# Side-chain substitutions in a minibinder for a UPF0342 protein

The target was UPF0342 protein SAMN02745249_01401, from Carnobacteriaceae.

Target sequence: MANIYDTANQLEGELREAEQYKALAKAYEEIRADEAASEVLTEFQALQQTLYEKQQAGEEISEEEALQAQNVSGKMTENELTMELMEKERALNQVLNDINGIIMKPVQDIYQG

Starting binder sequence: MSKPDRIFYDWAKENYEIFVQLAANLEARRERGEASEAEVERAKQLAAANLAMMQVLEREAAQ

This is the structural model for those sequences.
């Protein structure tokens, strides 16, 4: 008989075996094996880092960076592998949100009286 | 906002929400000695990076 923490650890193991988890991991591997997709993802990650650093420093985003963001969003959605990565990530996030909703139900029941 | 921008924005927003929740959980665990400061910082960085992308796209859509 498992306590709630043992059950949570079992859930972690089951999540690692879930279709959505494996699909996301595979999507990353496919990008790493494709030169064009790898370049698009690298460009996105570099821009994301630049925007993050400017935000932390209180610096304004340049017009060039804003155009770059729109260009990268287009590239990410037009490349089949990076679009698939985004779709698989959203699918996994939905599973995580569903699980959270289930776990929170007892708490919500207390407050609904 | 263009269709590609909206798809990308929605993706970034969902990731932002996930990493904000992860960062809060990791911080509580770090206070109990159950997570590292590095783990907390990584989750915060991921949340902030997604937020930055959302804000840029929002700004461009408003112009």
């Amino acid at each position: 008989m498992a306590n709630i923490y043992d059950t949570a650890n079992q859930l972690e193991g089951e999540l690692r075996e879930a279709e959505q988890y494996k699909a996301l991991a595979k999507a990353y591997e496919e990008i790493r094996a494709d030169e064009a997709a790898s370049e698009v993802l690298t460009e996105f990650q570099a821009l994301q880092q630049t925007l993050y650093e400017k935000q932390q420093a209180g610096e304004e985003i340049s017009e060039e960076e804003a155009l770059q963001a729109q260009n990268v969003s287009g590239k990410m959605t037009e490349n089949e592998l990076t679009m698939e990565l985004m779709e698989k990530e959203r699918a996994l996030n939905q599973v995580l949100n569903d699980i959270n909703g289930i776990i929170m139900k007892p708490v919500q029941d207390i407050y609904q009286g | 906002m263009s269709k590609p921008d909206r798809i990308f924005y929605d993706w970034a927003k969902e990731n932002y929400e996930i990493f904000v929740q992860l960062a809060a959980n990791l911080e509580a665990r770090r206070e109990r000695g159950e997570a590292s400061e590095a783990e907390v910082e990584r989750a915060k960085q991921l949340a902030a990076a997604n937020l930055a992308m959302m804000q840029v796209l929002e700004r461009e859509a408003a112009q």

All structures and binding effects described here were predicted by computation, not measured in a laboratory.

## 1. Leu51Met

Leu51Met, in the binder's second helix, left computed binding about the same. The leucine only grazed target Gln55, and the methionine found no lasting partner. Exchanging one hydrophobic side chain for another probably mattered little so far toward the edge of the interface. The starting sequence remained the working design.

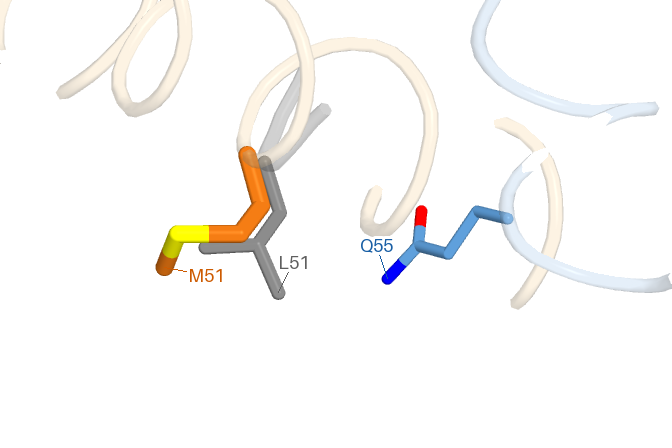
Leu51Met beside target Gln55, with the old side chain in gray, the new one in orange and the target residue in blue. Only one of the repeated predictions is pictured each time, with dashes for its possible hydrogen bonds; the discussion ignores those that don't recur across predictions.

## 2. Arg59Tyr + Glu60Gln

Arg59Tyr + Glu60Gln, late in the second helix, came out level in the prediction and was not kept. Binder Arg59 had brushed target Ile61, Ser62 and Ala66, while the tyrosine made no consistent contact. Binder Glu60 lay against target Ala66 and Gln70, near the like charge of target Glu63. Glutamine preserved that packing and removed the charge, which might have eased repulsion, but the pair brought no net benefit.

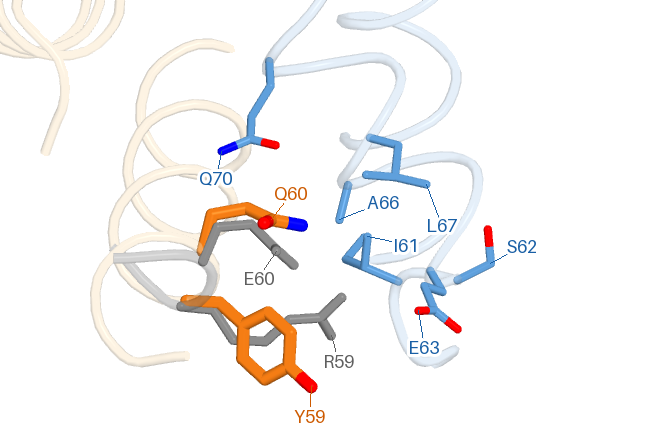
Arg59Tyr + Glu60Gln with target Ile61, Ser62, Glu63, Ala66, Leu67 and Gln70.

## 3. Trp11Phe

Computed binding held steady with Trp11Phe, in the first helix. The tryptophan touched target Phe44, Met76, Met86, Glu89 and Arg90 and hydrogen-bonded to Glu89. Phenylalanine, smaller and without a donor, retained only the packing against Phe44, Met86 and Glu89, and binder Asn15 lost its hydrogen bond to target Asn93. New contacts may have compensated: a backbone hydrogen bond from binder Pro4 to target Ser73, and binder Phe8 against target Val72. Tryptophan stayed.

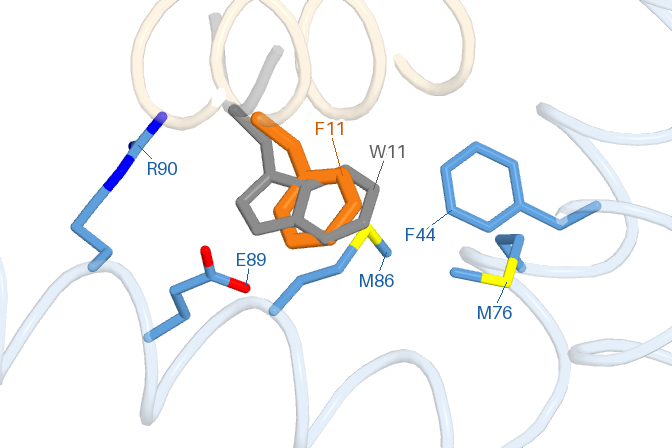
Trp11Phe among target Phe44, Met76, Met86, Glu89 and Arg90.

## 4. Ala48Gly

Ala48Gly, in the second helix, came out ahead in the prediction and entered the working design. The alanine had rested on target Tyr52, whereas glycine only skimmed target Tyr52 and Gln55. The contacts did not explain the gain, and glycine usually costs helix stability. Removing the methyl group may have let the surfaces settle together more comfortably.

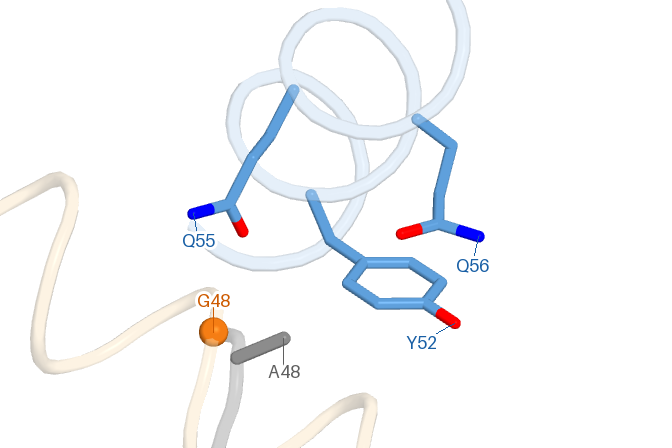
Ala48Gly opposite target Tyr52, Gln55 and Gln56.

## 5. Trp11Tyr

Trp11Tyr made no appreciable difference to computed binding and was set aside. Like tryptophan, tyrosine can donate a hydrogen bond, and it kept the bond to target Glu89 along with packing against Met86 and Glu89. It gave up target Phe44, Met76 and Arg90, while binder Asp5 gained a hydrogen bond to target Gln70.

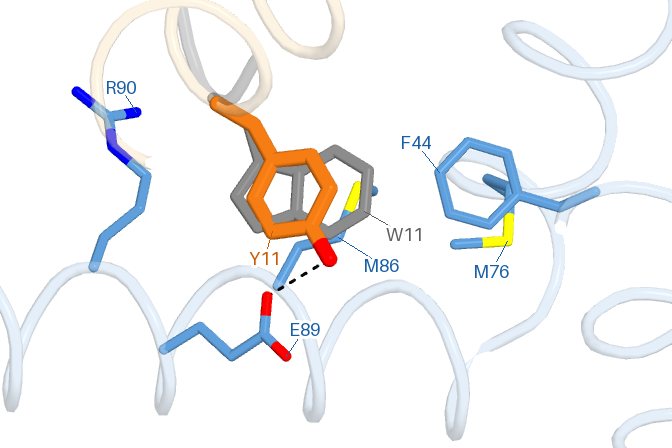
Trp11Tyr with target Phe44, Met76, Met86, Glu89 and Arg90.

## 6. Phe19Leu + Ala49Thr

Computed binding went down with Phe19Leu + Ala49Thr, and neither substitution was kept. Binder position 19, in the first helix, had no stable target contact with either side chain. In the second helix, Thr49 added target Tyr52 to the alanine's contact with target Gln48.

Contacts along the first helix shifted. Binder Pro4 left target Thr77, and binder Ile18 reached target Asn97. Binder Trp11 lost target Met76 and traded its hydrogen bond to Glu89 for one to the backbone of Met86. Leucine may have altered the binder's internal packing, or the β-branched threonine may have suited its helix poorly, but this step could not separate the two.

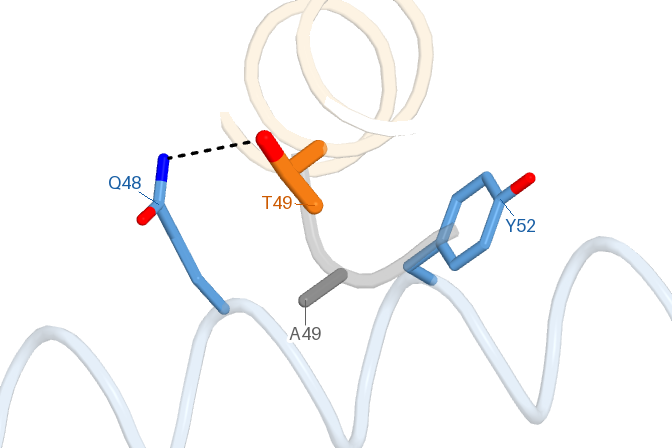
Ala49Thr next to target Gln48 and Tyr52.

## 7. Leu51Glu

Leu51Glu finished about even with the working design in the prediction, so leucine stayed. Glutamate made the same glancing contact with target Gln55. Since both methionine and a charged residue were tolerated, binder position 51 appeared to contribute little to the interface.

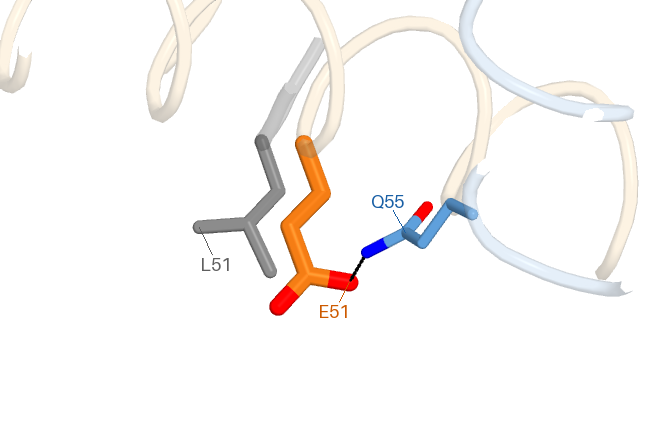
Leu51Glu near target Gln55.

## 8. Ala49Leu

With Ala49Leu, computed binding went up by a large margin, and the substitution joined the working design. Alanine had reached only target Gln48. Leucine spread across target Gln48, Gln49 and Tyr52 and added a backbone hydrogen bond to Gln48. Farther along the second helix, binder Met53 met target Gln48 and binder Leu57 met target Ala69, although binder Gln45 lost its hydrogen bond to target Gln49.

A tyrosine ring and the methylene groups of glutamines offer considerable nonpolar surface, which leucine probably covered while also favoring the helix. Threonine had reached less of this patch in step 6, though its accompanying substitution prevented a clean comparison.

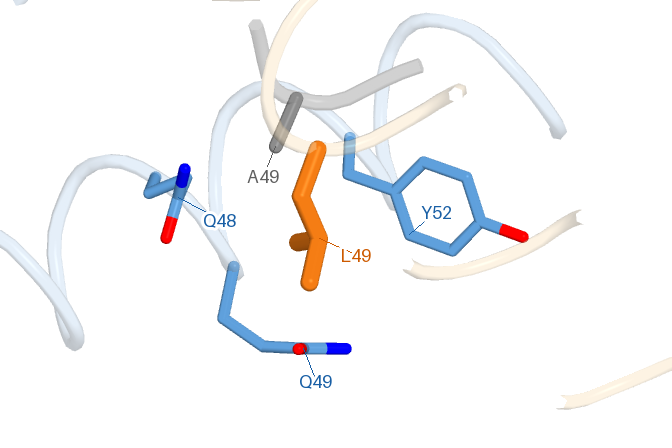
Ala49Leu with target Gln48, Gln49 and Tyr52.

## 9. Trp11Tyr

Trp11Tyr, now in a binder carrying Leu49, came out behind in the prediction and was dropped. Tyrosine held on to target Met86, Glu89 and Arg90, including the Glu89 hydrogen bond, and binder Asn15 also bonded to Glu89. Packing against target Phe44 and Met76 disappeared. Those contacts had also been lost without penalty in step 5, so their loss alone did not account for the result.

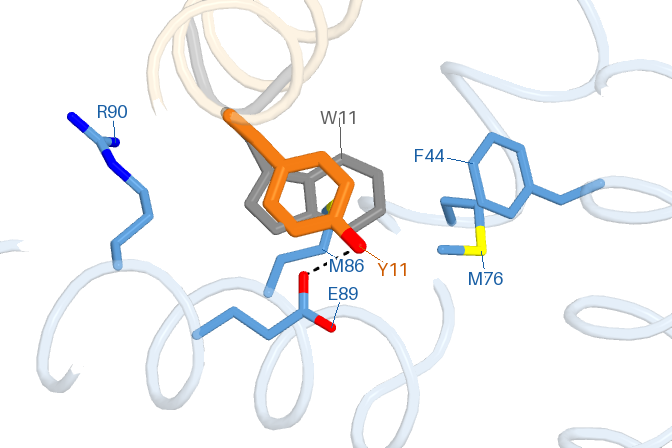
Trp11Tyr alongside target Phe44, Met76, Met86, Glu89 and Arg90.

## 10. Phe8Leu + Glu14Gly

The first-helix pair Phe8Leu + Glu14Gly came out ahead in the prediction, and both were carried forward. Leucine kept the phenylalanine's contacts with target Phe44, Ser73 and Met76 but released Met86, which binder Ile7 picked up. Binder Glu14 had formed a salt bridge with target Arg90, whereas glycine merely brushed target Asn93.

Elsewhere, binder Pro4 settled against target Ser73, and binder Glu60 hydrogen-bonded to target Gln70. Binder Trp11, Met53 and Leu57 lost target Arg90, Gln48 and Ala69, respectively. Smaller side chains may have let the helix seat better, but neither substitution could be credited alone. The salt bridge was evidently dispensable in this combination.

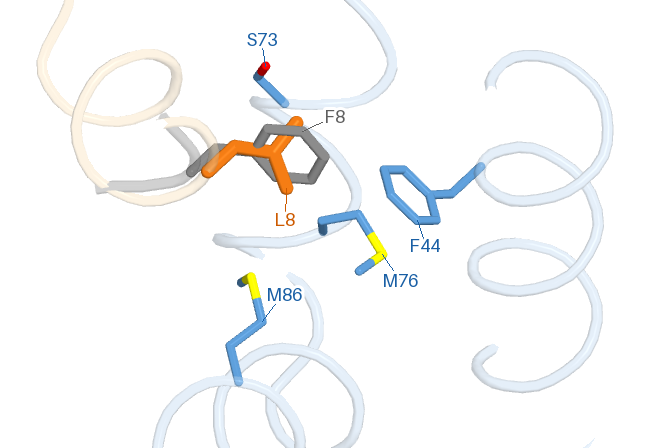
Phe8Leu among target Phe44, Ser73, Met76 and Met86.

## 11. Trp11Tyr + Met53Val

Trp11Tyr + Met53Val left computed binding essentially unchanged and was not adopted. Tyrosine retained target Phe44, Met86 and the Glu89 hydrogen bond, but both it and binder Leu8 were out of contact with target Met76. In the second helix, Val53 kept the methionine's contact with target Phe44 and exchanged target Ala69 for Gln48. A shorter hydrophobic side chain seemed acceptable there, at least in this pairing.

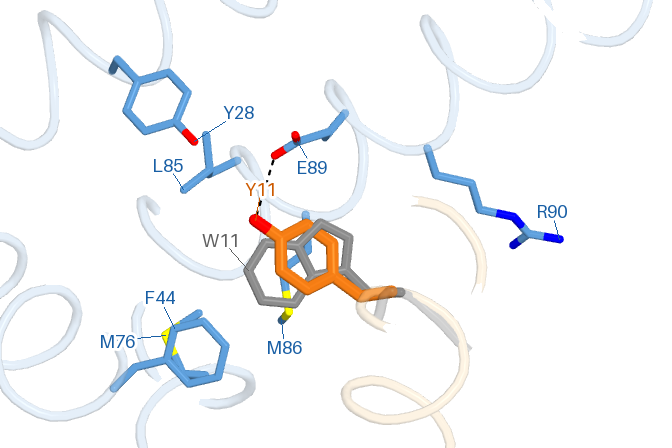
Trp11Tyr with target Tyr28, Phe44, Met76, Leu85, Met86, Glu89 and Arg90.

## 12. Trp11Tyr

On its own, Trp11Tyr also came out level in the prediction, and the working design kept tryptophan. The tyrosine's contacts matched those of step 11, and binder Leu8 again lost target Met76, suggesting that Met53Val had made little difference. Unlike in step 9, tyrosine reached target Phe44, but it had broken even without that contact in step 5. Its effect apparently depended on the surrounding sequence.

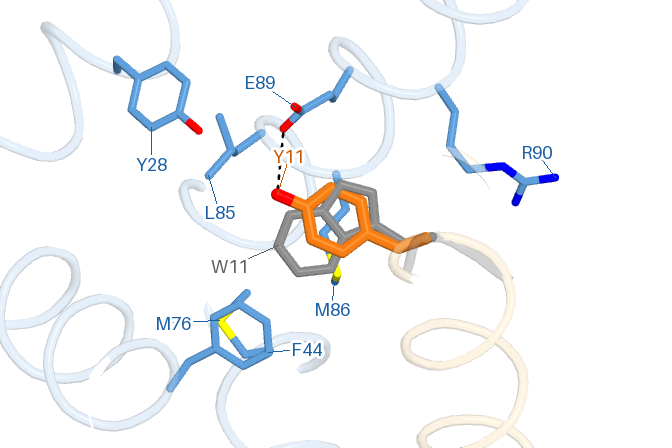
Trp11Tyr and the nearby target residues Tyr28, Phe44, Met76, Leu85, Met86, Glu89 and Arg90.

## 13. Ile18Tyr + Gln21Thr

Ile18Tyr + Gln21Thr, in the first helix, sent computed binding down and was discarded. Binder Ile18 had nestled against target Asn93 and Leu96, and binder Gln21 had lightly touched target Asn97 and Asn100. Neither replacement maintained a target contact. Binder Trp11 gained target Leu85 and binder Met53 gained target Leu47, without making up the difference. Losing the isoleucine's compact hydrophobic fit was a plausible cause, although it was not tested separately.

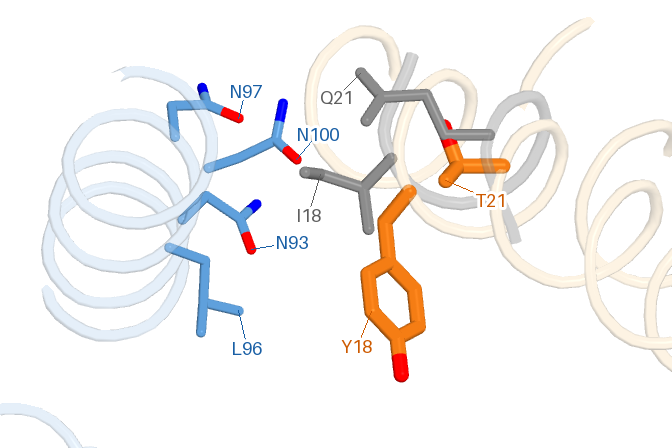
Ile18Tyr + Gln21Thr opposite target Asn93, Leu96, Asn97 and Asn100.

## 14. Ser36Thr + Asn50Gln

The prediction scarcely moved with Ser36Thr + Asn50Gln, so the working design stood. Binder position 36 lay in a loop and engaged the target with neither residue. Position 50, in the second helix, grazed target Gln48 before and after. Binder Asn15 gained a hydrogen bond to target Glu89, with no evident benefit. The outcome was consistent with conservative substitutions outside the main interface.

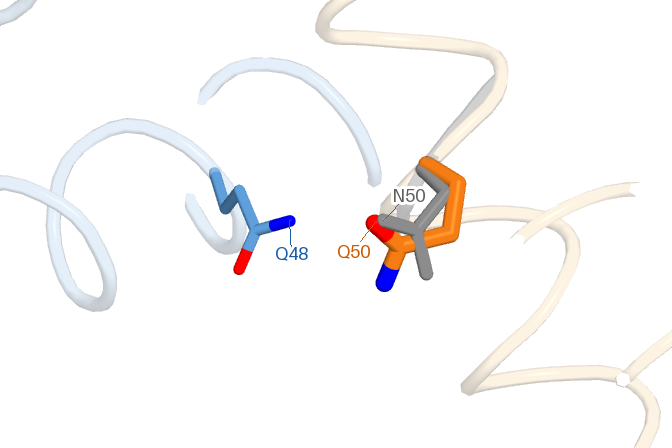
Asn50Gln beside target Gln48.

## 15. Asn15Lys

Asn15Lys, in the first helix, roughly tied with the working design in the prediction and was not retained. Both side chains leaned on target Glu89, but lysine replaced the asparagine's hydrogen bond to target Asn93 with a salt bridge to Glu89. Binder Trp11 also reached target Leu85, and binder Asn50 bonded to target Gln48. One polar interaction probably just stood in for another, since charged groups pay a price for shedding water.

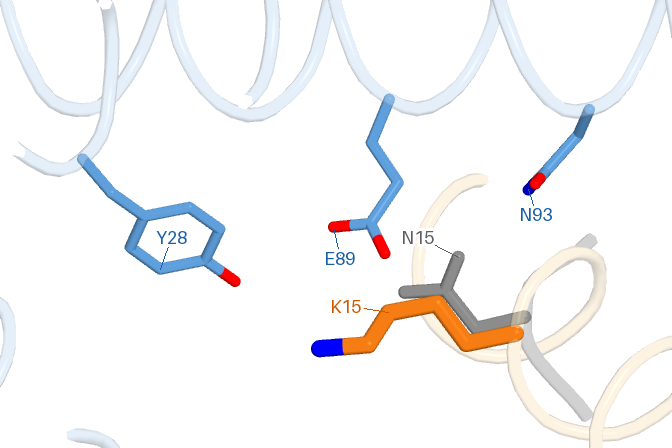
Asn15Lys with target Tyr28, Glu89 and Asn93.

## 16. Ala52Trp

Ala52Trp, in the second helix, came out far behind in the prediction and was rejected. Alanine had fitted against target Leu51 and Tyr52. Tryptophan touched target Leu47, Gln48, Leu51 and Ile61 but lost Tyr52.

The effects extended to the first helix. Binder Pro4 and Asp5 lost their interactions with target Ser73, and binder Ile7 left target Met86. In exchange, binder Leu8 met target Thr77 and, in the second helix, Gln45 regained its bond to target Gln49. The bulky indole probably wedged the binder out of position, even as it found new neighbors of its own.

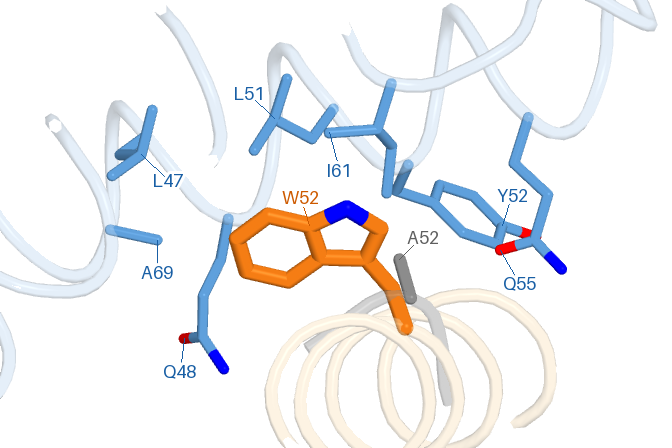
Ala52Trp among target Leu47, Gln48, Leu51, Tyr52, Gln55, Ile61 and Ala69.

## The final design and what the target favored

The best design was the one from step 10, carrying Phe8Leu + Glu14Gly + Ala48Gly + Ala49Leu. It came out far ahead of the start in the prediction, and its interface was modelled with confidence.

Final binder sequence: MSKPDRILYDWAKGNYEIFVQLAANLEARRERGEASEAEVERAKQLAGLNLAMMQVLEREAAQ

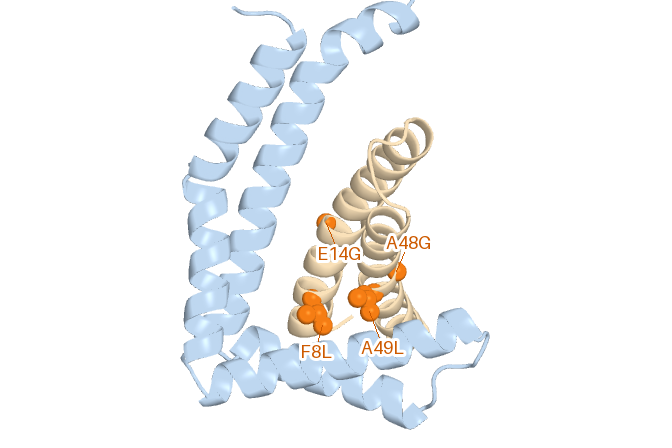
The final complex, with the target in pale blue, the binder in pale orange and the side chains that differ from the start as orange spheres.

On the binder's second helix, the predictions favored leucine at position 49, covering target Gln48, Gln49 and Tyr52, with small residues nearby: glycine at 48 and alanine at 52. Hydrophobic binder residues 53 and 56 together covered target Phe44, Leu51, Ile61, Ala66 and Ala69. Binder Gln55 and Glu60 supplied hydrogen bonds to target Gln55 and Gln70.

On the first helix, they favored nonpolar side chains at 4, 7 and 8 and an aromatic ring at 11, spanning target Phe44, Ser73, Met76, Thr77, Met83 and Met86. Tryptophan, bonded to target Glu89, was the most dependable ring, as smaller ones at best matched it. Leu8 and Gly14 were favored as a pair. Binder Asp5 and Asn15 provided polar links to target Ser73 and Asn93, and binder Ile18 extended the packing to target Leu96.

The predictions argued most strongly against a bulky residue at binder position 52, and also against the pairs Ile18Tyr + Gln21Thr and Phe19Leu + Ala49Thr. The substitutions tried at peripheral positions 36, 50, 51 and 59 offered no computed gain, and neither did a new salt bridge from position 15.